Researcher: The binder covers a mostly helical patch, edged by loops, on a DUF5655 domain-containing protein from a Bacillota bacterium. It is a nanobody, and both chains are numbered sequentially, with no antibody scheme.

The target, possibly a single domain of the protein: MDWYFTGSEWALPLFEAARQAILEAAGPGGSMTVQKTQIAFRIGPPGGCRPLQFAFLWLPRDGRRLPRAEGRPQRYLALTFGLGRREENPRIAAASEPYPGRFTHHMPLGAPSDLDETVRSWLREAAVFAVEKQRRRK

The starting nanobody: EVQLVESGGGLVQPGGSLRLSCAASGYTVSTGTNGWYRQAPGKGREFVAAIFWDGSTDYADSVKGRFTISRDNSKNTVYLQMNSLRAEDTAVYYCAAFVSTKTASIYWGQGTQVTVSS

Predicted complex (target, then binder):
């Protein structure tokens, strides 16, 4: 984990709070992989179906950033998750529908306490949606 | 080497108070960020409170107004004062240190049990 946050160690407390919340929502089959530009979280049994990504954490760098909005923290760790519906909460900084019925949501995390029950509920819904999406693949 | 040792856990009735201590060595608490996390049986570890290098604090909504994080730089120790305890506060409490070293690491104590039971 050390290399992803090199030069951005201020984000480590945010990352740890987010990691705990995301893995709790994923349950025992959840896993984490550090990728080039983000940290991906997956659901899926180790020996079963292909693990499905359902949430991501990323630092705003290399031109990737959330839209500027009133109340967005100046420094943030971004959380991305998918739902089968569009969430209209003001904490969502951006949302898109890359595939019909699949809505990607992005929000900033500015403090560990931002991992509150509202966000935890969205993460649980995202985990359920990932499983439902896999069951519908045909 | 960074080491964290929690103490002060125990059995307490609902509405009671406890103060947890986290004695730190291998770094100076005033130069880093410390946090408290907790893990209830069968659940994941969750954020409780943090005190940052600049002295500012952050709390999970479930503990705001009841818990206070602080530090004593002369003892290199971080505290969690827990008031108005509830059954849902029952957990193992872990001290965390977010230390900016050449490896940029998160360090954990071994945990101290808090049980709130009537």
């Amino acid at each position: 984990m050390d290399w992803y946050f090199t030069g951005s160690e201020w984000a480590l407390p945010l990352f740890e709070a987010a990691r705990q919340a995301i893995l709790e929502a994923a349950g025992p089959g959840g896993s984490m992989t550090v990728q080039k530009t983000q940290i991906a979280f997956r659901i899926g049994p180790p020996g079963g179906c292909r693990p499905l990504q359902f949430a991501f954490l990323w630092l705003p760098r290399d031109g990737r950033r959330l839209p500027r909005a009133e109340g967005r923290p100046q420094r943030y760790l971004a959380l991305t998750f998918g739902l089968g519906r569009r969430e209209e909460n003001p904490r969502i900084a951006a949302a898109s529908e890359p595939y019909p019925g699949r809505f990607t949501h992005h929000m900033p995390l500015g403090a560990p306490s931002d991992l509150d029950e509202t966000v935890r509920s969205w993460l649980r819904e995202a985990a359920v949606f990932a499983v439902e999406k896999q069951r519908r693949r045909k | 080497e960074v080491q964290l040792v929690e103490s002060g856990g125990g059995l307490v009735q609902p509405g009671g108070s406890l103060r947890l201590s986290c004695a730190a060595s291998g770094y100076t608490v005033s130069t880093g960020t410390n946090g408290w996390y907790r893990q209830a049986p069968g659940k994941g570890r969750e954020f409780v409170a943090a005190i940052f290098w600049d002295g500012s604090t952050d709390y999970a909504d479930s503990v705001k107004g009841r818990f206070t994080i602080s530090r004593d730089n002369s003892k290199n120790t971080v505290y969690l004062q827990m008031n108005s305890l509830r059954a849902e506060d029952t957990a193992v409490y872990y001290c965390a240190a977010f230390v900016s070293t050449k490896t940029a690491s998160i360090y954990w104590g071994q945990g101290t049990q808090v049980t709130v039971s009537s």

Modeller: All structures and outcomes here are computed, not measured. The binder's Thr33, Tyr37, Phe98, Ile106 and Trp108 lie along the target helix bearing Leu12, Pro13, Glu16 and Ala17. Its Phe47, Phe52 and Asp58 reach a second patch, at target Pro112 and Ser113. This design begins as the current lead.

Researcher: Is D58N/T103S/A104V favourable or unfavourable for binding?

Modeller: Strongly unfavourable, by prediction, with no reliable docking. In the lead, CDR2's Asp58 hydrogen-bonds to both the backbone and side chain of target Ser113, and neutral asparagine may hold these less well. CDR3's Thr103 and Ala104 only graze the target near Asp2. The three mutations come together, so none can be singled out.

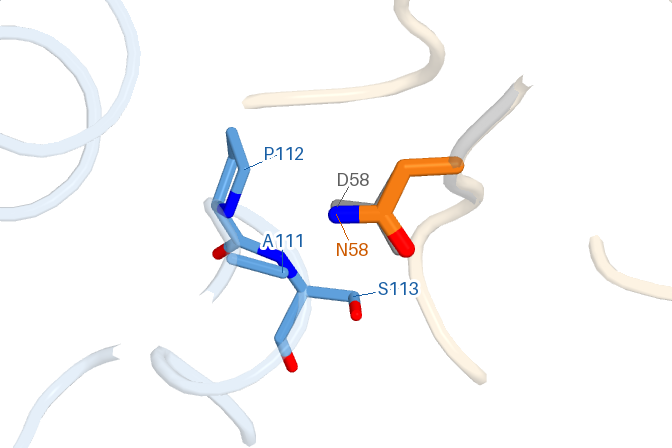
D58N overlaid on the lead's pose near target Pro112 and Ser113, with the old side chain gray, the new one orange and target residues blue. Dashes in these pictures mark polar contacts in a single prediction; the discussion ignores those that don't recur across predictions.

Researcher: Is the F52P mutant going to bind the target worse?

Modeller: Yes, much worse in the prediction. Phe52 in CDR2 rests against target Pro13 and Pro112, spanning both patches, and the mutant finds no dependable position. Proline probably lacks the reach, and it may also distort the loop's backbone.

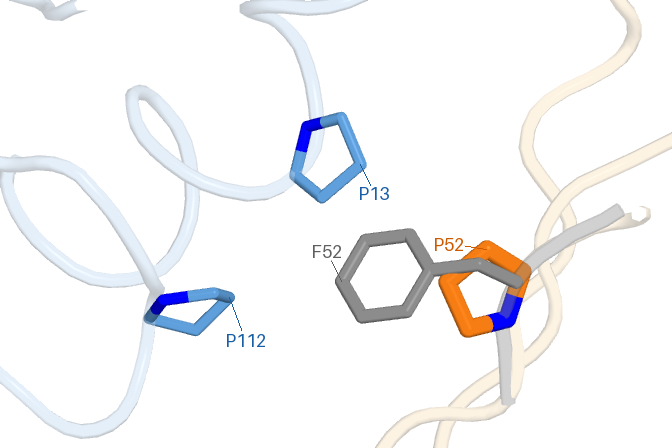
F52P overlaid on the lead's pose, with target Pro13 and Pro112.

Researcher: What happens to binding with F52M/S100R?

Modeller: It likely drops sharply. Methionine replaces the ring lying against the two target prolines, while arginine replaces a CDR3 serine that just brushes target Glu9. Both look chemically reasonable, yet the complex is too uncertain to show what either does.

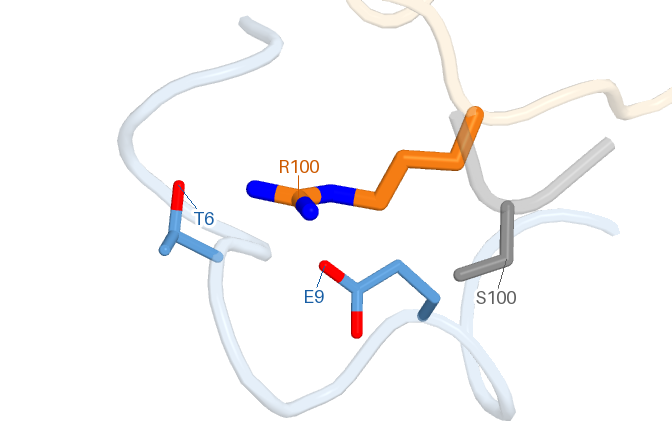
S100R with target Thr6 and Glu9.

Researcher: Is the S100K mutant a weaker or stronger partner?

Modeller: Far weaker, it is predicted. Lysine could in principle turn Ser100's slight contact with target Glu9 into a salt bridge, but no trustworthy arrangement emerges. Losing so light a contact doesn't explain the size of the drop.

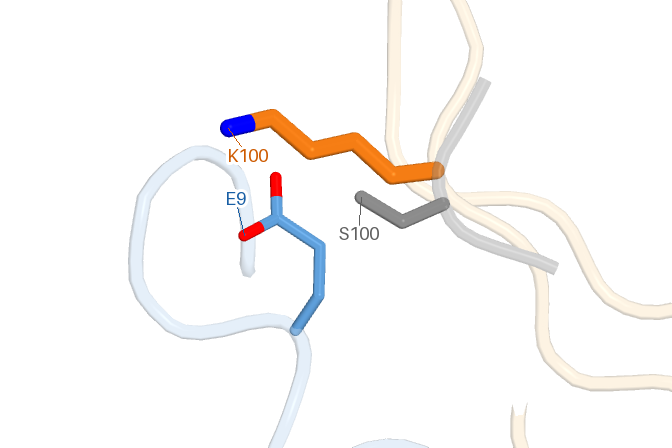
S100K with target Glu9.

Researcher: Rate S100K/I106V as a modification to binding.

Modeller: Very harmful, most likely, and the binder's placement is unresolved. Valine shortens Ile106, a CDR3 residue lying against target Glu16. Since S100K alone already fares this badly, we learn little about the valine.

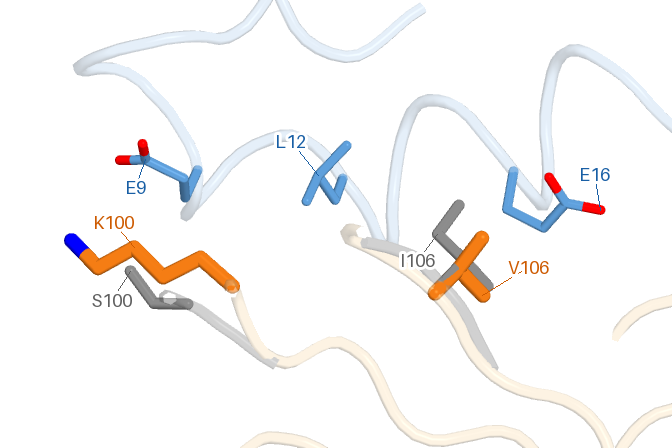
S100K/I106V overlaid on the lead's pose, with target Glu9, Leu12 and Glu16.

Researcher: Does F98Y give better affinity than the current lead has?

Modeller: No, much poorer predicted affinity. Phe98 in CDR3 nestles against target Leu12, Pro13 and Glu16. Tyrosine adds only a hydroxyl, yet the docking becomes unreliable. I infer that this snug, largely nonpolar spot accommodates an extra polar group poorly.

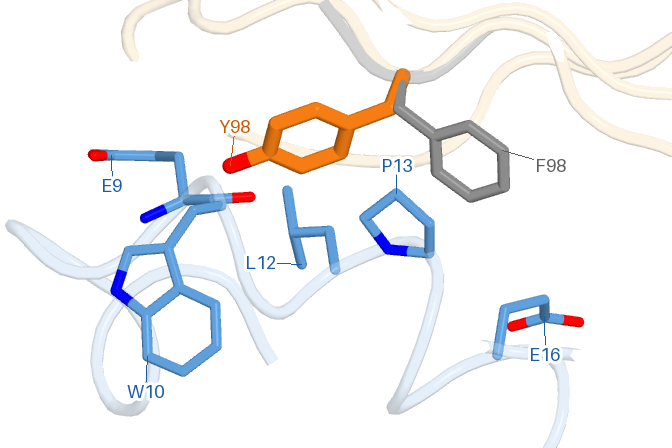
F98Y overlaid on the lead's pose, with target residues including Leu12, Pro13 and Glu16.

Researcher: Is Y59W/S100T/T103N favourable or unfavourable?

Modeller: The prediction is strongly unfavourable, without a credible binding mode. Tyr59 in CDR2 skims target Ser113, while Ser100 and Thr103 skim target Glu9 and Asp2. Each replacement is somewhat larger, but those marginal contacts don't reveal which matters.

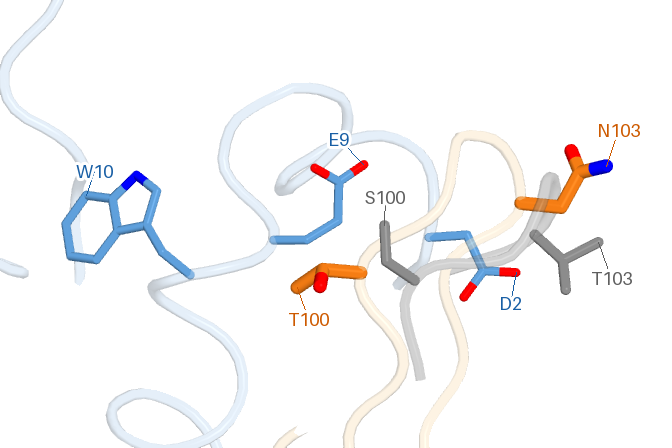
S100T and T103N overlaid on the lead's pose, with target Asp2, Glu9 and Trp10.

Researcher: Is S100W/T101D/S105T going to bind worse?

Modeller: Yes, it is expected to bind far worse, and its orientation is uncertain. In this stretch of CDR3, Ser100 grazes target Glu9, Thr101 has no lasting contact and Ser105 grazes target Asp2. A bulky ring or an added charge might unsettle the loop, but their effects can't be separated.

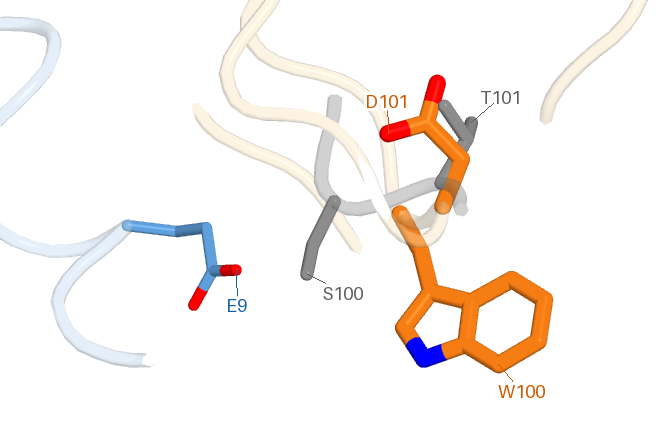
S100W and T101D overlaid on the lead's pose, with target Glu9.

Researcher: What happens to binding with D58Y?

Modeller: It likely falls steeply, and no convincing complex forms. Tyrosine replaces the compact carboxylate that hydrogen-bonds to target Ser113 with a large ring. As this is the only mutation, it suggests that aspartate's size and bonding geometry matter here.

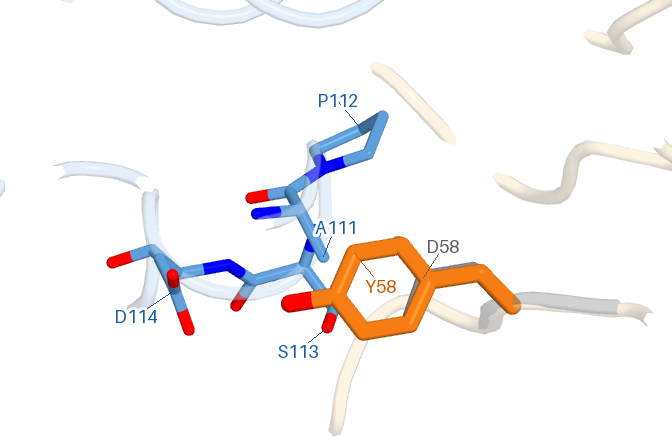
D58Y overlaid on the lead's pose, with target Ala111 through Asp114.

Researcher: Is the Y59S mutant a weaker or stronger partner?

Modeller: Stronger, the prediction suggests, so it becomes the current lead. Binder residue 59 makes only glancing contact with target Ser113 as either tyrosine or serine, so its contacts don't explain the gain. A smaller side chain might let neighbouring Asp58 settle more comfortably.

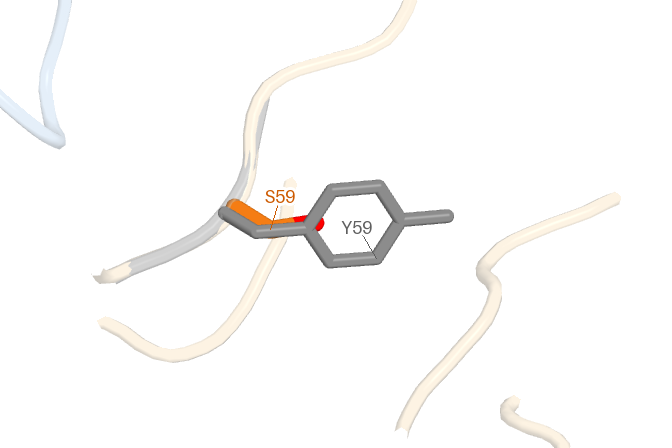
Y59S, with no target residue close enough to be drawn.

Researcher: Rate S100R on this new lead.

Modeller: Very harmful to binding, most likely. Ser100 still just brushes target Glu9, and with arginine the binder cannot be placed reliably. An opposite charge nearby is apparently not enough in this setting. The lead keeps Y59S alone.

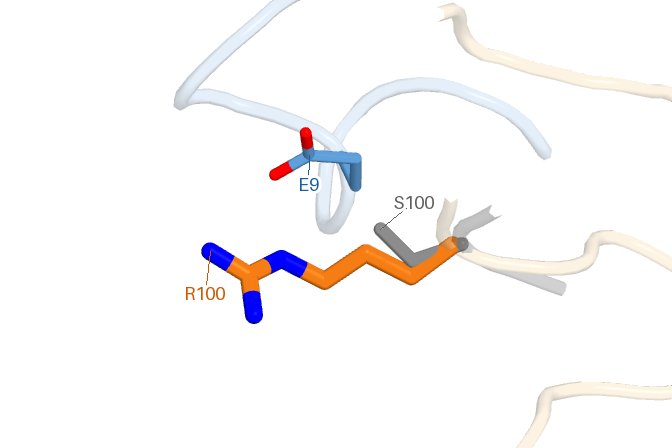
S100R with target Glu9.

Researcher: Does S59Y/S100R/S105I give better affinity than the current lead has?

Modeller: No, far poorer computed affinity, with no settled docking. It restores tyrosine near target Ser113, puts arginine near Glu9 and replaces Ser105, which in this lead rests against target Leu12. Reversing a helpful mutation and adding one that just fared badly could be enough, so the isoleucine can't be judged.

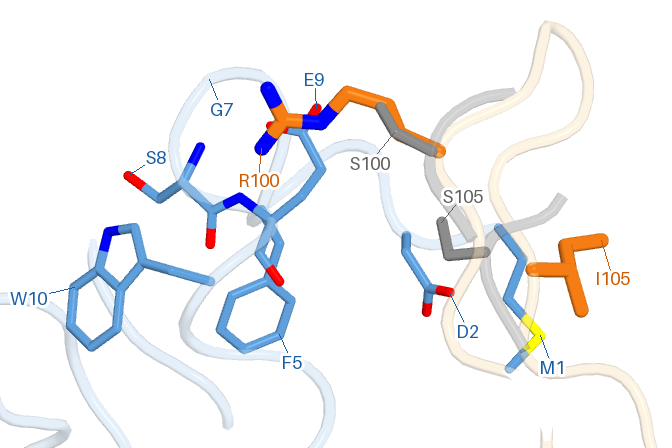
S100R and S105I overlaid on the lead's pose, with target residues including Asp2, Phe5 and Glu9.

Researcher: Is T33A/S105I favourable or unfavourable?

Modeller: Favourable, as modelled, and both mutations join the lead. Each site actually loosens its contact: CDR1's Thr33 sits against target Pro13 where alanine only grazes it, and Ile105 touches target Leu12 more lightly than serine does. The gains are elsewhere, as binder Trp53 meets target Trp10 and Asp58 meets target Pro112. The binder may be seating itself slightly differently, though neither mutation can take the credit alone.

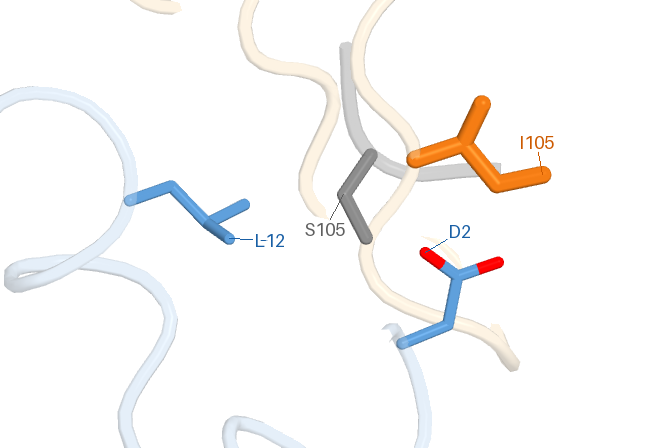
S105I with target Asp2 and Leu12.

Researcher: Is F52M/S100R/A104D going to bind worse?

Modeller: No, it is predicted to bind better, and it becomes the current lead. Met52 keeps phenylalanine's contacts with target Pro13 and Pro112. Where Ser100 simply rests against target Glu9, Arg100 forms a salt bridge with it, lies along Thr6, and hydrogen-bonds to Thr6 and the backbone of Asp2. Asp104 gives up alanine's contact with target Leu12 and has no steady partner. Elsewhere, binder Ile105 gains contact with target Asp2, while Phe47 loses target Ala17.

Arginine's long, charged side chain suits this acidic corner, but every earlier mutant carrying it fares badly, including F52M/S100R. Its network probably depends on the surrounding mutations, and no mutant isolates which.

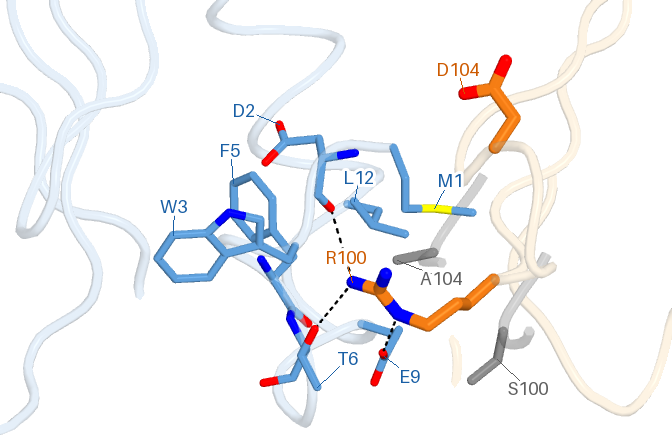
S100R and A104D with target residues including Asp2, Thr6, Glu9 and Leu12.

Researcher: What happens to binding with F98Y on this lead?

Modeller: It likely goes down, so Phe98 stays. Tyr98 still meets target Leu12 and Pro13 but loses Glu16. In the framework, Tyr37 no longer rests against target Ala17, and Gly44 loses its backbone hydrogen bond to target Glu24. The hydroxyl may nudge the binder off the helix, which fits tyrosine's poor showing in both backgrounds.

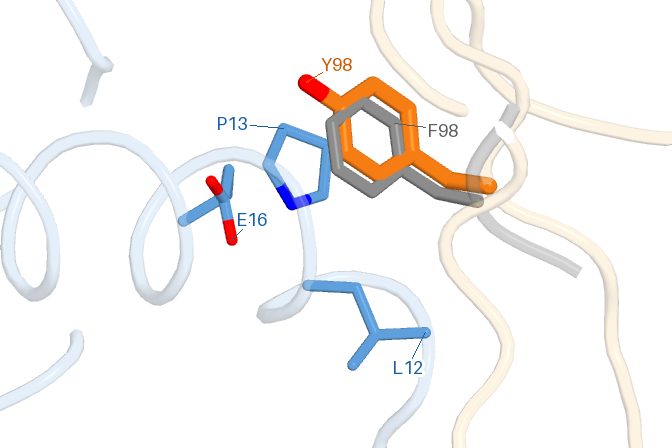
F98Y with target Leu12, Pro13 and Glu16.

Researcher: Which design comes out best overall?

Modeller: The one carrying T33A/F52M/Y59S/S100R/A104D/S105I. Its predicted binding is far better than the starting design's, and its interface is modelled with confidence.

Its sequence: EVQLVESGGGLVQPGGSLRLSCAASGYTVSTGANGWYRQAPGKGREFVAAIMWDGSTDSADSVKGRFTISRDNSKNTVYLQMNSLRAEDTAVYYCAAFVRTKTDIIYWGQGTQVTVSS

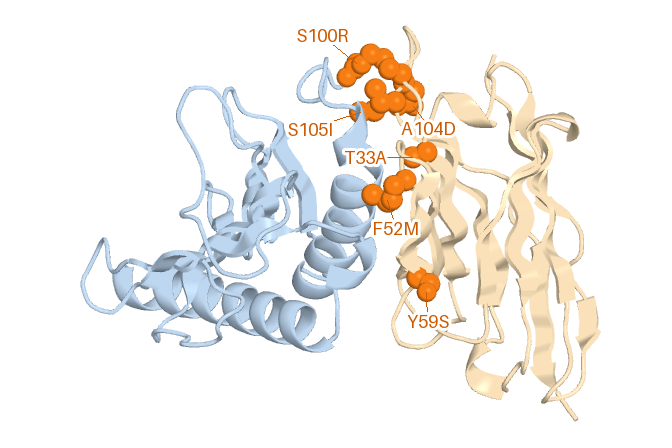
The whole final complex, with the target pale blue, the binder pale orange and side chains that differ from the start as orange spheres.

Researcher: What does this target want from a binder?

Modeller: The predictions favour nonpolar and aromatic cover along the target helix. Binder Phe98 takes Leu12, Pro13 and Glu16, flanked by Trp53 on Trp10, Ile105 on Leu12, Ile106 on Phe15 and Glu16, and Trp108 on Glu16. Framework Tyr37 and Gly44 add hydrogen bonds to target Ala17 and Glu24.

At the second patch, they favour a sizeable hydrophobic side chain at binder position 52, phenylalanine or, in the final setting, methionine, to span target Pro13 and Pro112. Asp58 should keep its hydrogen bonds to target Ser113, with Phe47 alongside and a small serine at 59. Arg100 engages target Asp2, Thr6 and Glu9, but is favoured only together with the other final mutations.

They argue against proline at binder position 52, tyrosine at 58 or 98, and a lone positive charge added at 100 just because an acid is near. Binder Asp61 remains close to target Asp116, a possible repulsion that none of these mutants tests.